# Reading a binder interface: an antibody Fv against an MmcQ/YjbR family protein

Target, an MmcQ/YjbR family DNA-binding protein from Actinomycetes: MRFRVGRLVYAAFYQDDTIMGFGFPREERAALVASEPEKFLMPRPSDMRYRWVCVRLDALDVEELRELLVDAWRMCVPKKVAAAYEG

Starting binder, an antibody Fv with VH (H:) and VL (L:), each chain numbered sequentially: VH: EVQLVESGAEVKKPGASVKVSCKASGYTFTNYVMHWVRQAPGQRLEWMGWIRPYDGKTKYSQKFQDRVTITRDTSASTAYMELSSLRSEDTAIYYCARVDLIEIEEDDTYTVVEQAYWGQGTLVTVSS VL: QSALTQPASVSGSPGQSITISCTGTSSDIGLYDLVSWFQQHPGKAPKLMLYDVSKRASGVSSRFSGSKSGNTASLTISGLQAEDEADYYCSSSSSKEGHVFGGGTKLTVL

Predicted complex (target, then binder):
């Protein structure tokens, strides 16, 4: 299953929906994973070139999941679309 | 040539506070977590907390959470650890450390490895 | 404070192999492969030797190996050398505890 804005995938589910990949800056993902390594994962090698990181879904509550998805979506839309949604 | 340079040794009285700095160079400061770890003489390493410099998020050890504050100044590539209400048992060497993941790209192949870089340590002595 | 359990000391002769154990719980060792090992010589900062249970850090000799069974991780040093004499710490990451260290093991090479 994949979450999209047009052709841009901002979230996808792996391994029987136990792992979610989501849009995240390449520059910051190593710090995210290192800060909570039992929860966040570096992407598989074929995905390392994308703005992408993974998370174990059983380590999230609903609010945190929502925040991750909104932030991933925000990366895929123009800033004024994101601002209109939030305002 | 990653370097972590800590501030100099401190002598403090019980009840005071200390703030140790850790200046990072040789890498992009905001891309990696910075840890603070201490070691009292003859004792084990104790993790105190980390800061994620890109957003300033912190996590503290339960032992220290009511006395420690970790901050950073991204424009100075510097992390800080402040420990308040000092006691004699807080006498220790305080290290900053980048124990973190790095991406190595070779021949269109990505590899993720863990690296550790440590400051020189800052001796804090708490005595009356 | 919760800590990983290590033997206080181990000894061996040059050329022999030794193993240092590190025992915790399912939440710090058993469920995830997030165990690291550090070597610390007197007066120096720790050096990362192994991470993710069995992966060697850059520049670390293949004489150092790691494994895990249940809630116990192990560091094995083969072909002991005098410079291996140091303190050895295991650590594990946990979102609840942050990072948990073992009490350290002093390795003596006789």
């Amino acid at each position: 299953m994949r979450f999209r804005v047009g052709r841009l995938v901002y979230a996808a589910f792996y391994q029987d929906d136990t792992i979610m990949g989501f849009g995240f800056p390449r520059e910051e993902r190593a710090a995210l994973v290192a800060s909570e390594p039992e929860k966040f994962l570096m992407p598989r090698p074929s995905d390392m070139r994308y703005r992408w990181v993974c998370v174990r879904l059983d380590a999230l509550d609903v609010e945190e999941l929502r925040e991750l998805l909104v932030d991933a979506w925000r990366m895929c839309v123009p800033k004024k679309v994101a601002a209109a949604y939030e305002g | 040539e990653v370097q972590l340079v800590e501030s100099g040794a401190e002598v403090k009285k019980p009840g005071a506070s200390v703030k140790v700095s850790c200046k990072a160079s040789g890498y992009t400061f905001t891309n990696y977590v910075m840890h603070w770890v201490r070691q009292a003489p003859g004792q084990r390493l104790e993790w105190m907390g980390w800061i994620r410099p890109y957003d300033g998020k912190t996590k503290y050890s339960q032992k220290f959470q009511d006395r420690v504050t970790i901050t950073r100044d991204t424009s100075a590539s510097t992390a800080y650890m402040e420990l308040s209400s000092l006691r004699s048992e807080d006498t220790a060497i305080y290290y900053c450390a980048r124990v973190d993941l790095i991406e190595i790209e070779e021949d269109d192949t990505y590899t993720v490895v863990e690296q550790a870089y440590w400051g020189q340590g800052t001796l804090v002595t708490v005595s009356s | 404070q919760s800590a990983l359990t290590q033997p206080a000391s181990v000894s061996g002769s040059p050329g022999q192999s030794i193993t240092i154990s590190c025992t915790g719980t399912s939440s710090d060792i058993g469920l995830y492969d997030l165990v690291s090992w550090f070597q610390q010589h007197p007066g120096k900062a720790p050096k990362l030797m192994l991470y993710d249970v069995s992966k060697r850090a850059s520049g670390v000799s293949s004489r150092f190996s790691g494994s895990k069974s249940g809630n116990t991780a192990s560091l094995t040093i083969s072909g002991l050398q005098a410079e291996d004499e140091a303190d050895y710490y295991c650590s594990s990451s946990s979102s609840k505890e942050g990072h948990v260290f073992g009490g350290g093991t002093k390795l003596t090479v006789l």

Both the structures and the outcomes described here are computed predictions, not laboratory measurements.

## 1. H:W50Y

The starting binder is the first baseline. What happens when the CDR-H2 substitution H:W50Y swaps one aromatic residue for a smaller one?

Result: H:W50Y is predicted to strongly destabilize the complex, so the baseline stays. H:Trp50 lies against target Ser35 and its side chain hydrogen-bonds to that residue's backbone. With H:Tyr50, no dependable placement emerges, so no new contacts can be read. The smaller ring probably fills this site less well.

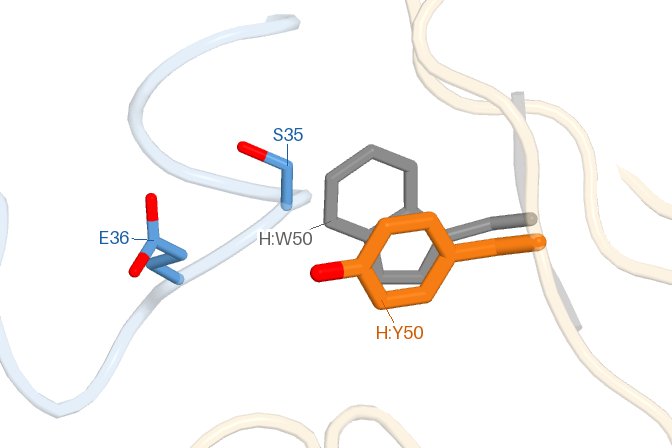
Close-up of H:W50Y laid onto the earlier pose, with the old side chain in gray, the new one in orange, and target Ser35 and Glu36 in blue. Dashes in these pictures mark polar contacts in a single prediction; the text follows the consensus of the predictions, so the two can differ.

## 2. H:V112N

In CDR-H3, how does the complex respond to H:V112N, which puts a polar amide where a small hydrophobic side chain was?

Result: The candidate is predicted to destabilize the complex by a large margin, and the baseline is kept. H:Val112 sits against target Met42 and Met48. The model cannot place the Asn version with confidence. A likely reason is polarity: an amide is a poor partner for two methionines.

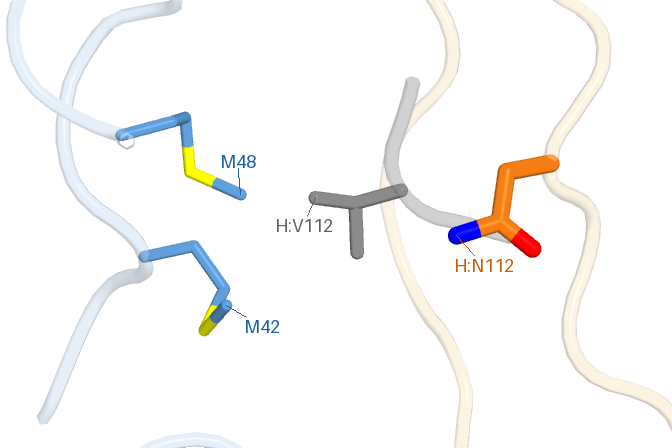
Close-up of H:V112N laid onto the earlier pose, with target Met42 and Met48.

## 3. H:Y110D

Also in CDR-H3, H:Y110D replaces an aromatic ring with a short acid. Does the complex tolerate it?

Result: No; this substitution is predicted to strongly destabilize the complex and is not carried forward. H:Tyr110 contacts target Met48 and Arg49, whereas the Asp candidate yields no trustworthy pose. An acid near Arg49 might have seemed attractive, so the loss of the ring's contact with Met48 probably matters more.

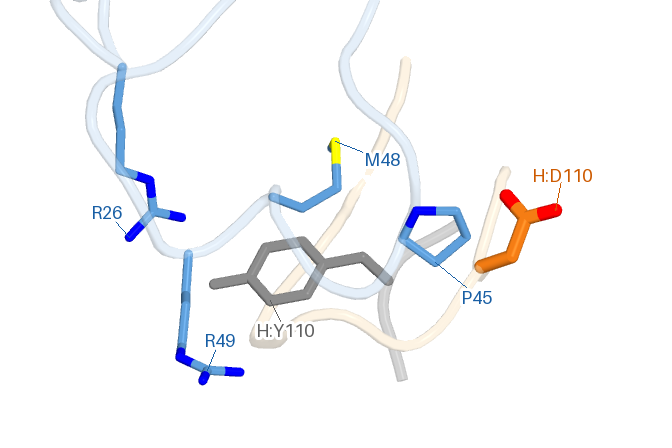
Close-up of H:Y110D laid onto the earlier pose, with target Arg26, Pro45, Met48 and Arg49.

## 4. H:R52I

What is the effect of H:R52I in CDR-H2, where a charged side chain becomes a purely hydrophobic one?

Result: It is predicted to destabilize the complex severely, leaving the baseline as it was. H:Arg52 rests against target Ala31 and Leu32 and hydrogen-bonds to Ser35. No reliable arrangement is found for H:Ile52. Isoleucine could still touch the hydrophobic neighbors, but its side chain cannot hydrogen-bond to Ser35, which may be the cost.

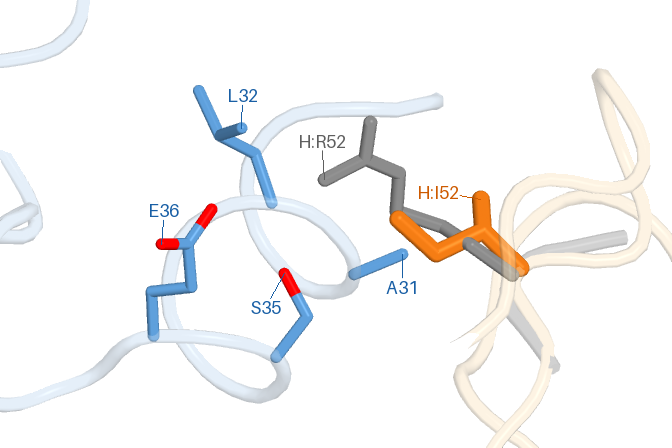
Close-up of H:R52I laid onto the earlier pose, with target Ala31, Leu32, Ser35 and Glu36.

## 5. H:Y54R

Target Glu28 is acidic and lies beside this CDR-H2 position. Does the basic side chain brought by H:Y54R help or hurt?

Result: The candidate is predicted to strongly destabilize the complex, and H:Tyr54 remains in the baseline. That tyrosine touches target Glu28 and Ala31; its replacement gives no pose firm enough to interpret. Charge alone would have favored arginine here, so the aromatic ring may be what counts, though the contacts do not settle it.

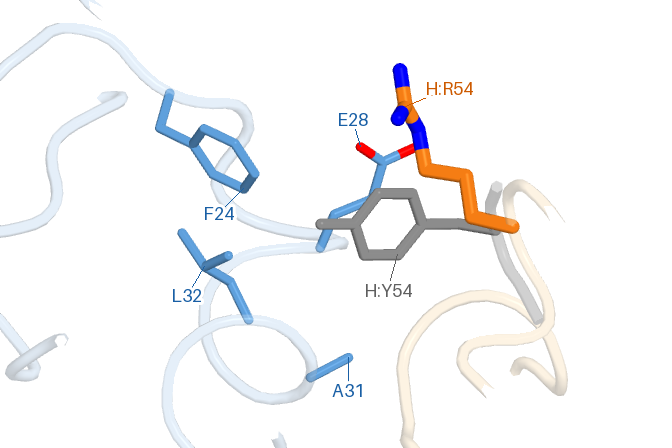
Close-up of H:Y54R laid onto the earlier pose, with target Phe24, Glu28, Ala31 and Leu32.

## 6. H:K57G

H:K57G removes an entire side chain from CDR-H2. How much does the complex depend on it?

Result: Heavily, by this prediction: the substitution is expected to destabilize the complex by a large margin, and it is dropped. H:Lys57 forms a salt bridge with target Glu36. Glycine has no charge to offer in return, a plausible reason that the model finds no convincing pose.

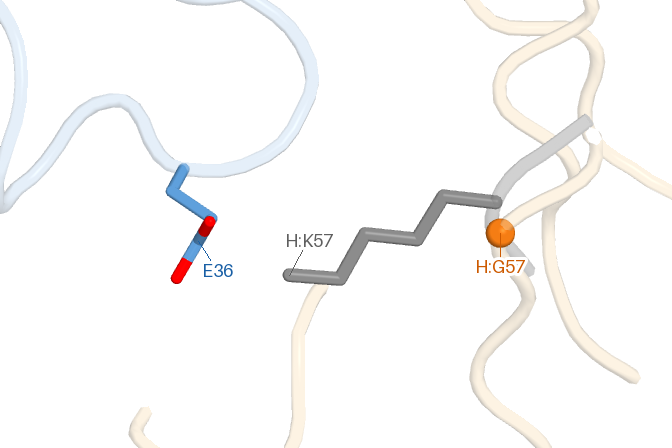
Close-up of H:K57G laid onto the earlier pose, with target Glu36.

## 7. H:K57E

At the same position, H:K57E keeps a long side chain but reverses its charge. What follows?

Result: This candidate too is predicted to strongly destabilize the complex, so H:Lys57 stays. The salt bridge with target Glu36 cannot form, and again the binder is not placed with confidence. Two acids facing each other would probably repel. Together with the glycine result, this suggests that the positive charge matters here, not just side-chain length.

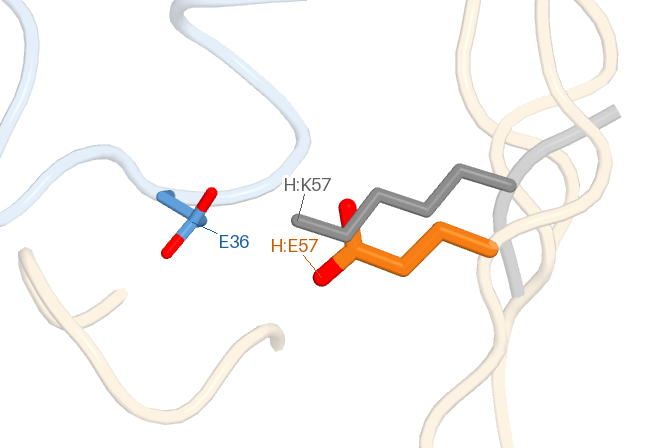
Close-up of H:K57E laid onto the earlier pose, with target Glu36.

## 8. H:D100W

Can a large aromatic side chain find useful contact in CDR-H3 through H:D100W?

Result: The substitution is predicted to destabilize the complex, plainly but less drastically than those before it, and the baseline is unchanged. H:Asp100 sits against target Ala34, while H:Trp100 only grazes it. Elsewhere, H:Ile102 gains contact with Met42, but H:Glu103 loses that contact and its salt bridges with Arg26 and Arg29. The lost charge pairing probably outweighs the gain.

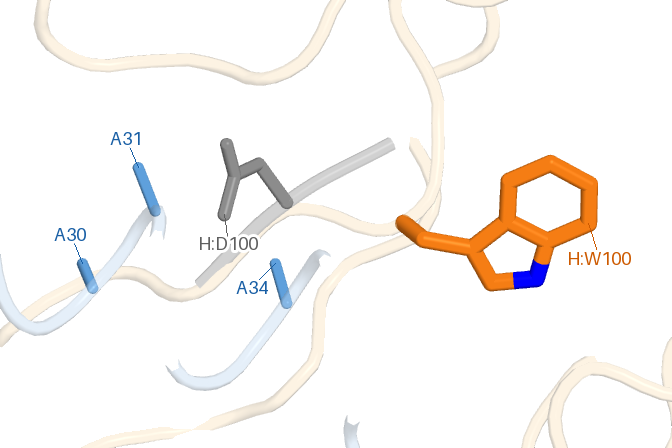
Close-up of H:D100W, with target Ala30, Ala31 and Ala34.

## 9. H:N31S

H:N31S exchanges one polar CDR-H1 side chain for a smaller one. Is anything gained or lost?

Result: The candidate is predicted to stabilize the complex, and H:Ser31 is carried into the new baseline. H:Asn31 lies against target Glu27. The serine side chain instead hydrogen-bonds to the backbone of Glu27, and a backbone-to-backbone hydrogen bond links H:Ser31 with Ala31. L:Tyr32 loses its contact with Arg56. The new hydrogen bonds may more than repay that loss.

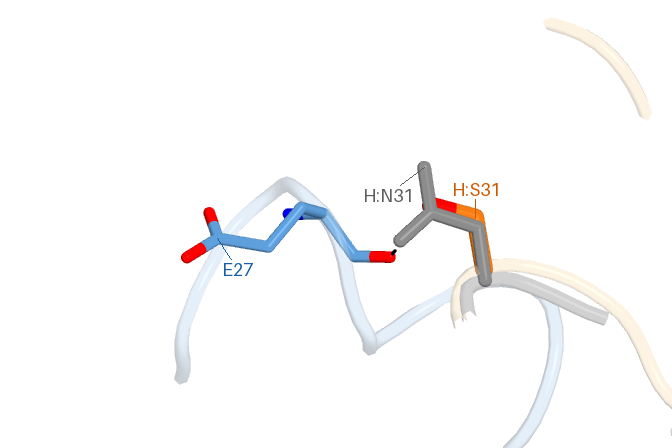
Close-up of H:N31S, with target Glu27.

## 10. H:F29S

H:Phe29, in CDR-H1, has no steady contact with the target. Does H:F29S matter at all?

Result: It is predicted to stabilize the complex, so the baseline now holds both H:N31S and H:F29S. H:Ser29 makes no steady target contact either; the changes are elsewhere. H:Trp50 gains contact with target Glu36, and H:Leu101 with Ala30 and Ala34. Lost are the backbone-to-backbone bond from H:Ser31 to Ala31, H:Tyr32's contact with Ala30 and H:Val112's with Met48. The effect appears indirect, and this mixed exchange does not fully explain it.

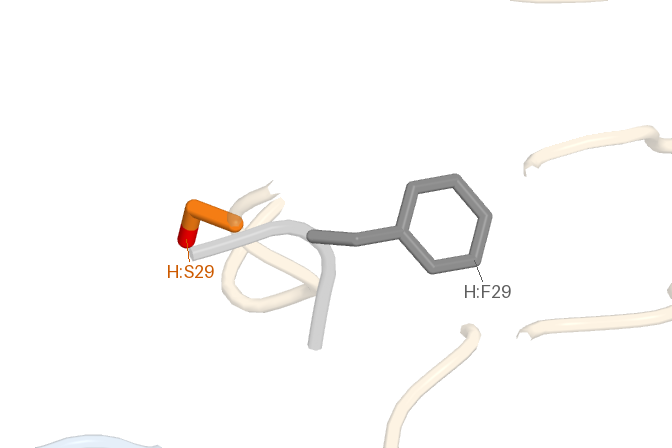
Close-up of H:F29S, where no target residue is close enough to be drawn.

## 11. H:S31Y

Position 31 is revisited with H:S31Y. Does a large aromatic do better than the small serine?

Result: Neither better nor worse: the predicted stability of the complex is about the same, and the baseline keeps H:Ser31. Its side chain hydrogen-bonds to the backbone of target Glu27 and Ala31. H:Tyr31 gives that up and lies against Glu27 and Glu28. Added surface contact probably offsets the lost hydrogen bonds.

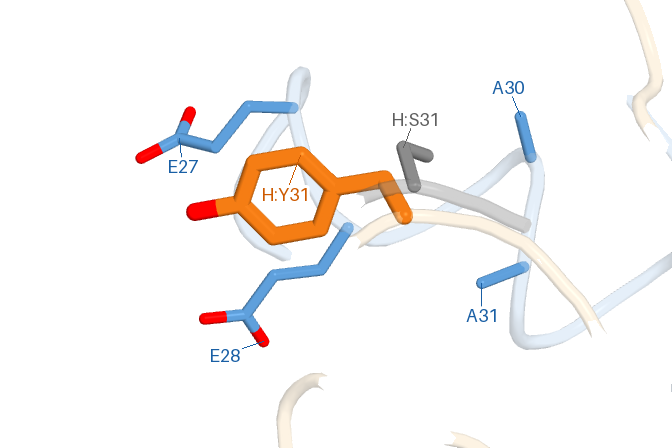
Close-up of H:S31Y, with target Glu27, Glu28, Ala30 and Ala31.

## 12. H:Y110W

What if the CDR-H3 ring at position 110 is enlarged rather than removed, as in H:Y110W?

Result: The candidate is predicted to neither stabilize nor destabilize the complex noticeably, so H:Tyr110 stays. In the current baseline it contacts target Met48; H:Trp110 keeps that contact and adds Arg49. With the earlier aspartate result, this suggests that an aromatic side chain is what the site needs, with little benefit from extra size.

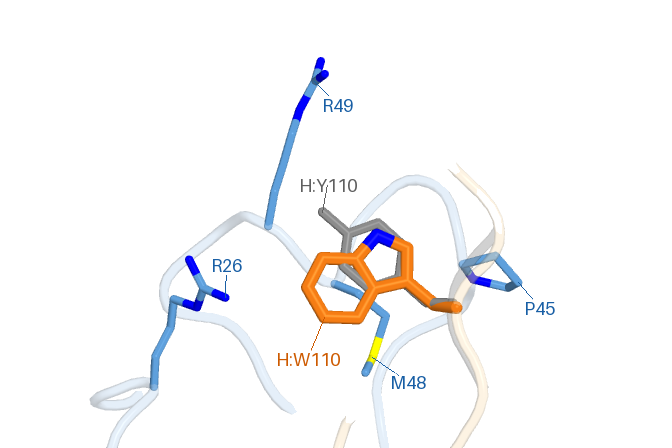
Close-up of H:Y110W, with target Arg26, Pro45, Met48 and Arg49.

## 13. L:S94G

Turning to CDR-L3, what does L:S94G do by removing a small polar side chain?

Result: Its predicted effect on the complex is negligible, and the baseline stands. Both L:Ser94 and L:Gly94 make only marginal contact with target Glu38. The neighboring L:Ser93 loses its hydrogen bond to Glu38, yet the outcome hardly moves, so that bond probably contributes little.

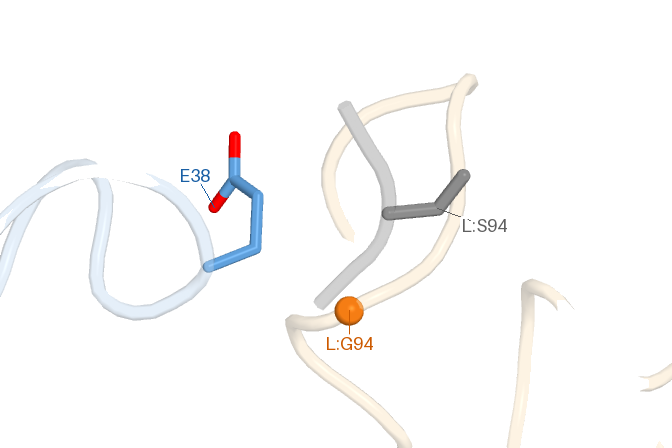
Close-up of L:S94G, with target Glu38.

## 14. L:S94D

Would an acid at the same CDR-L3 position, L:S94D, disturb the complex, given that target Glu38 is also acidic?

Result: Stability is predicted to be essentially unchanged, and the substitution is not adopted. L:Asp94, like the serine, has only a slight contact with Glu38. So little contact probably leaves the added charge with little influence.

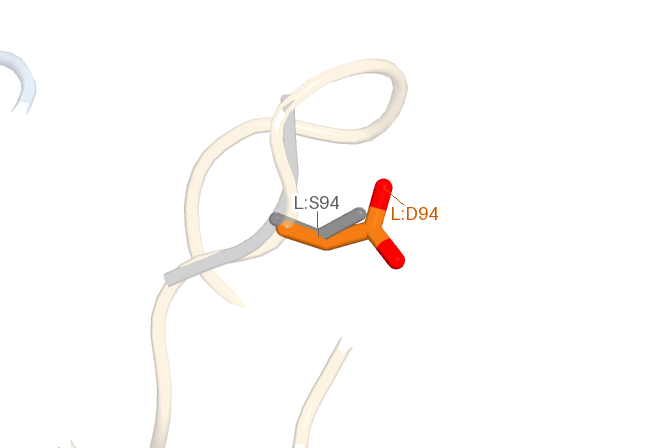
Close-up of L:S94D, where no target residue is close enough to be drawn.

## 15. L:S95R

L:S95R places a long, basic side chain in CDR-L3. Does its greater reach pay off?

Result: The complex is predicted to be about as stable as before, so L:Ser95 is retained. The serine touches target Glu38. L:Arg95 keeps that contact, reaches Ala59 and forms a salt bridge with Asp58, but it also sits near the like-charged Arg56. Attraction and repulsion may roughly cancel.

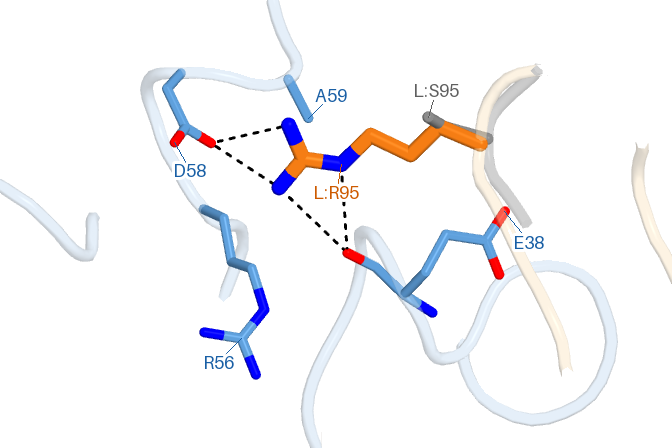
Close-up of L:S95R, with target Glu38, Arg56, Asp58 and Ala59.

## The best design

The best design overall is the baseline carrying H:N31S and H:F29S. Compared with the starting binder, it is predicted to be far more stable in complex with the target.

Final binder: VH: EVQLVESGAEVKKPGASVKVSCKASGYTSTSYVMHWVRQAPGQRLEWMGWIRPYDGKTKYSQKFQDRVTITRDTSASTAYMELSSLRSEDTAIYYCARVDLIEIEEDDTYTVVEQAYWGQGTLVTVSS VL: QSALTQPASVSGSPGQSITISCTGTSSDIGLYDLVSWFQQHPGKAPKLMLYDVSKRASGVSSRFSGSKSGNTASLTISGLQAEDEADYYCSSSSSKEGHVFGGGTKLTVL

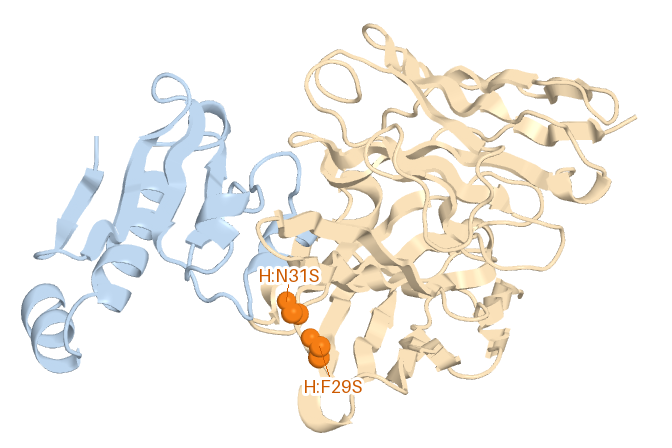
The whole final complex, with the target in pale blue, the binder in pale orange, and the side chains that differ from the start as orange spheres.

## What this target wants from a binder

The predictions favor a heavy chain that carries most of the interface. In CDR-H2, they favor keeping tryptophan at H:50 by target Ser35, arginine at H:52 for Ser35 and its hydrophobic neighbors, and tyrosine at H:54 beside Glu28 and Ala31. At H:57 they favor lysine over glycine or glutamate; however, its salt bridge with Glu36 is not among the final design's contacts, so its role there is less certain.

In CDR-H3, the methionine patch favors an aromatic residue at H:110 and a hydrophobic one at H:112, not the polar or acidic replacements tried. H:Glu103 pairs with Arg26 and Arg29. It was never substituted itself, but its salt bridges vanished in the weaker-predicted H:D100W candidate, so bulk at H:100 is best avoided.

In CDR-H1, serine at H:31 is predicted to improve on asparagine, with tyrosine about equal to serine. Serine at H:29 also helps, for reasons the contacts leave open. The light-chain positions tested, L:94 and L:95, appear tolerant: neither added charge nor a lost side chain changes the prediction much.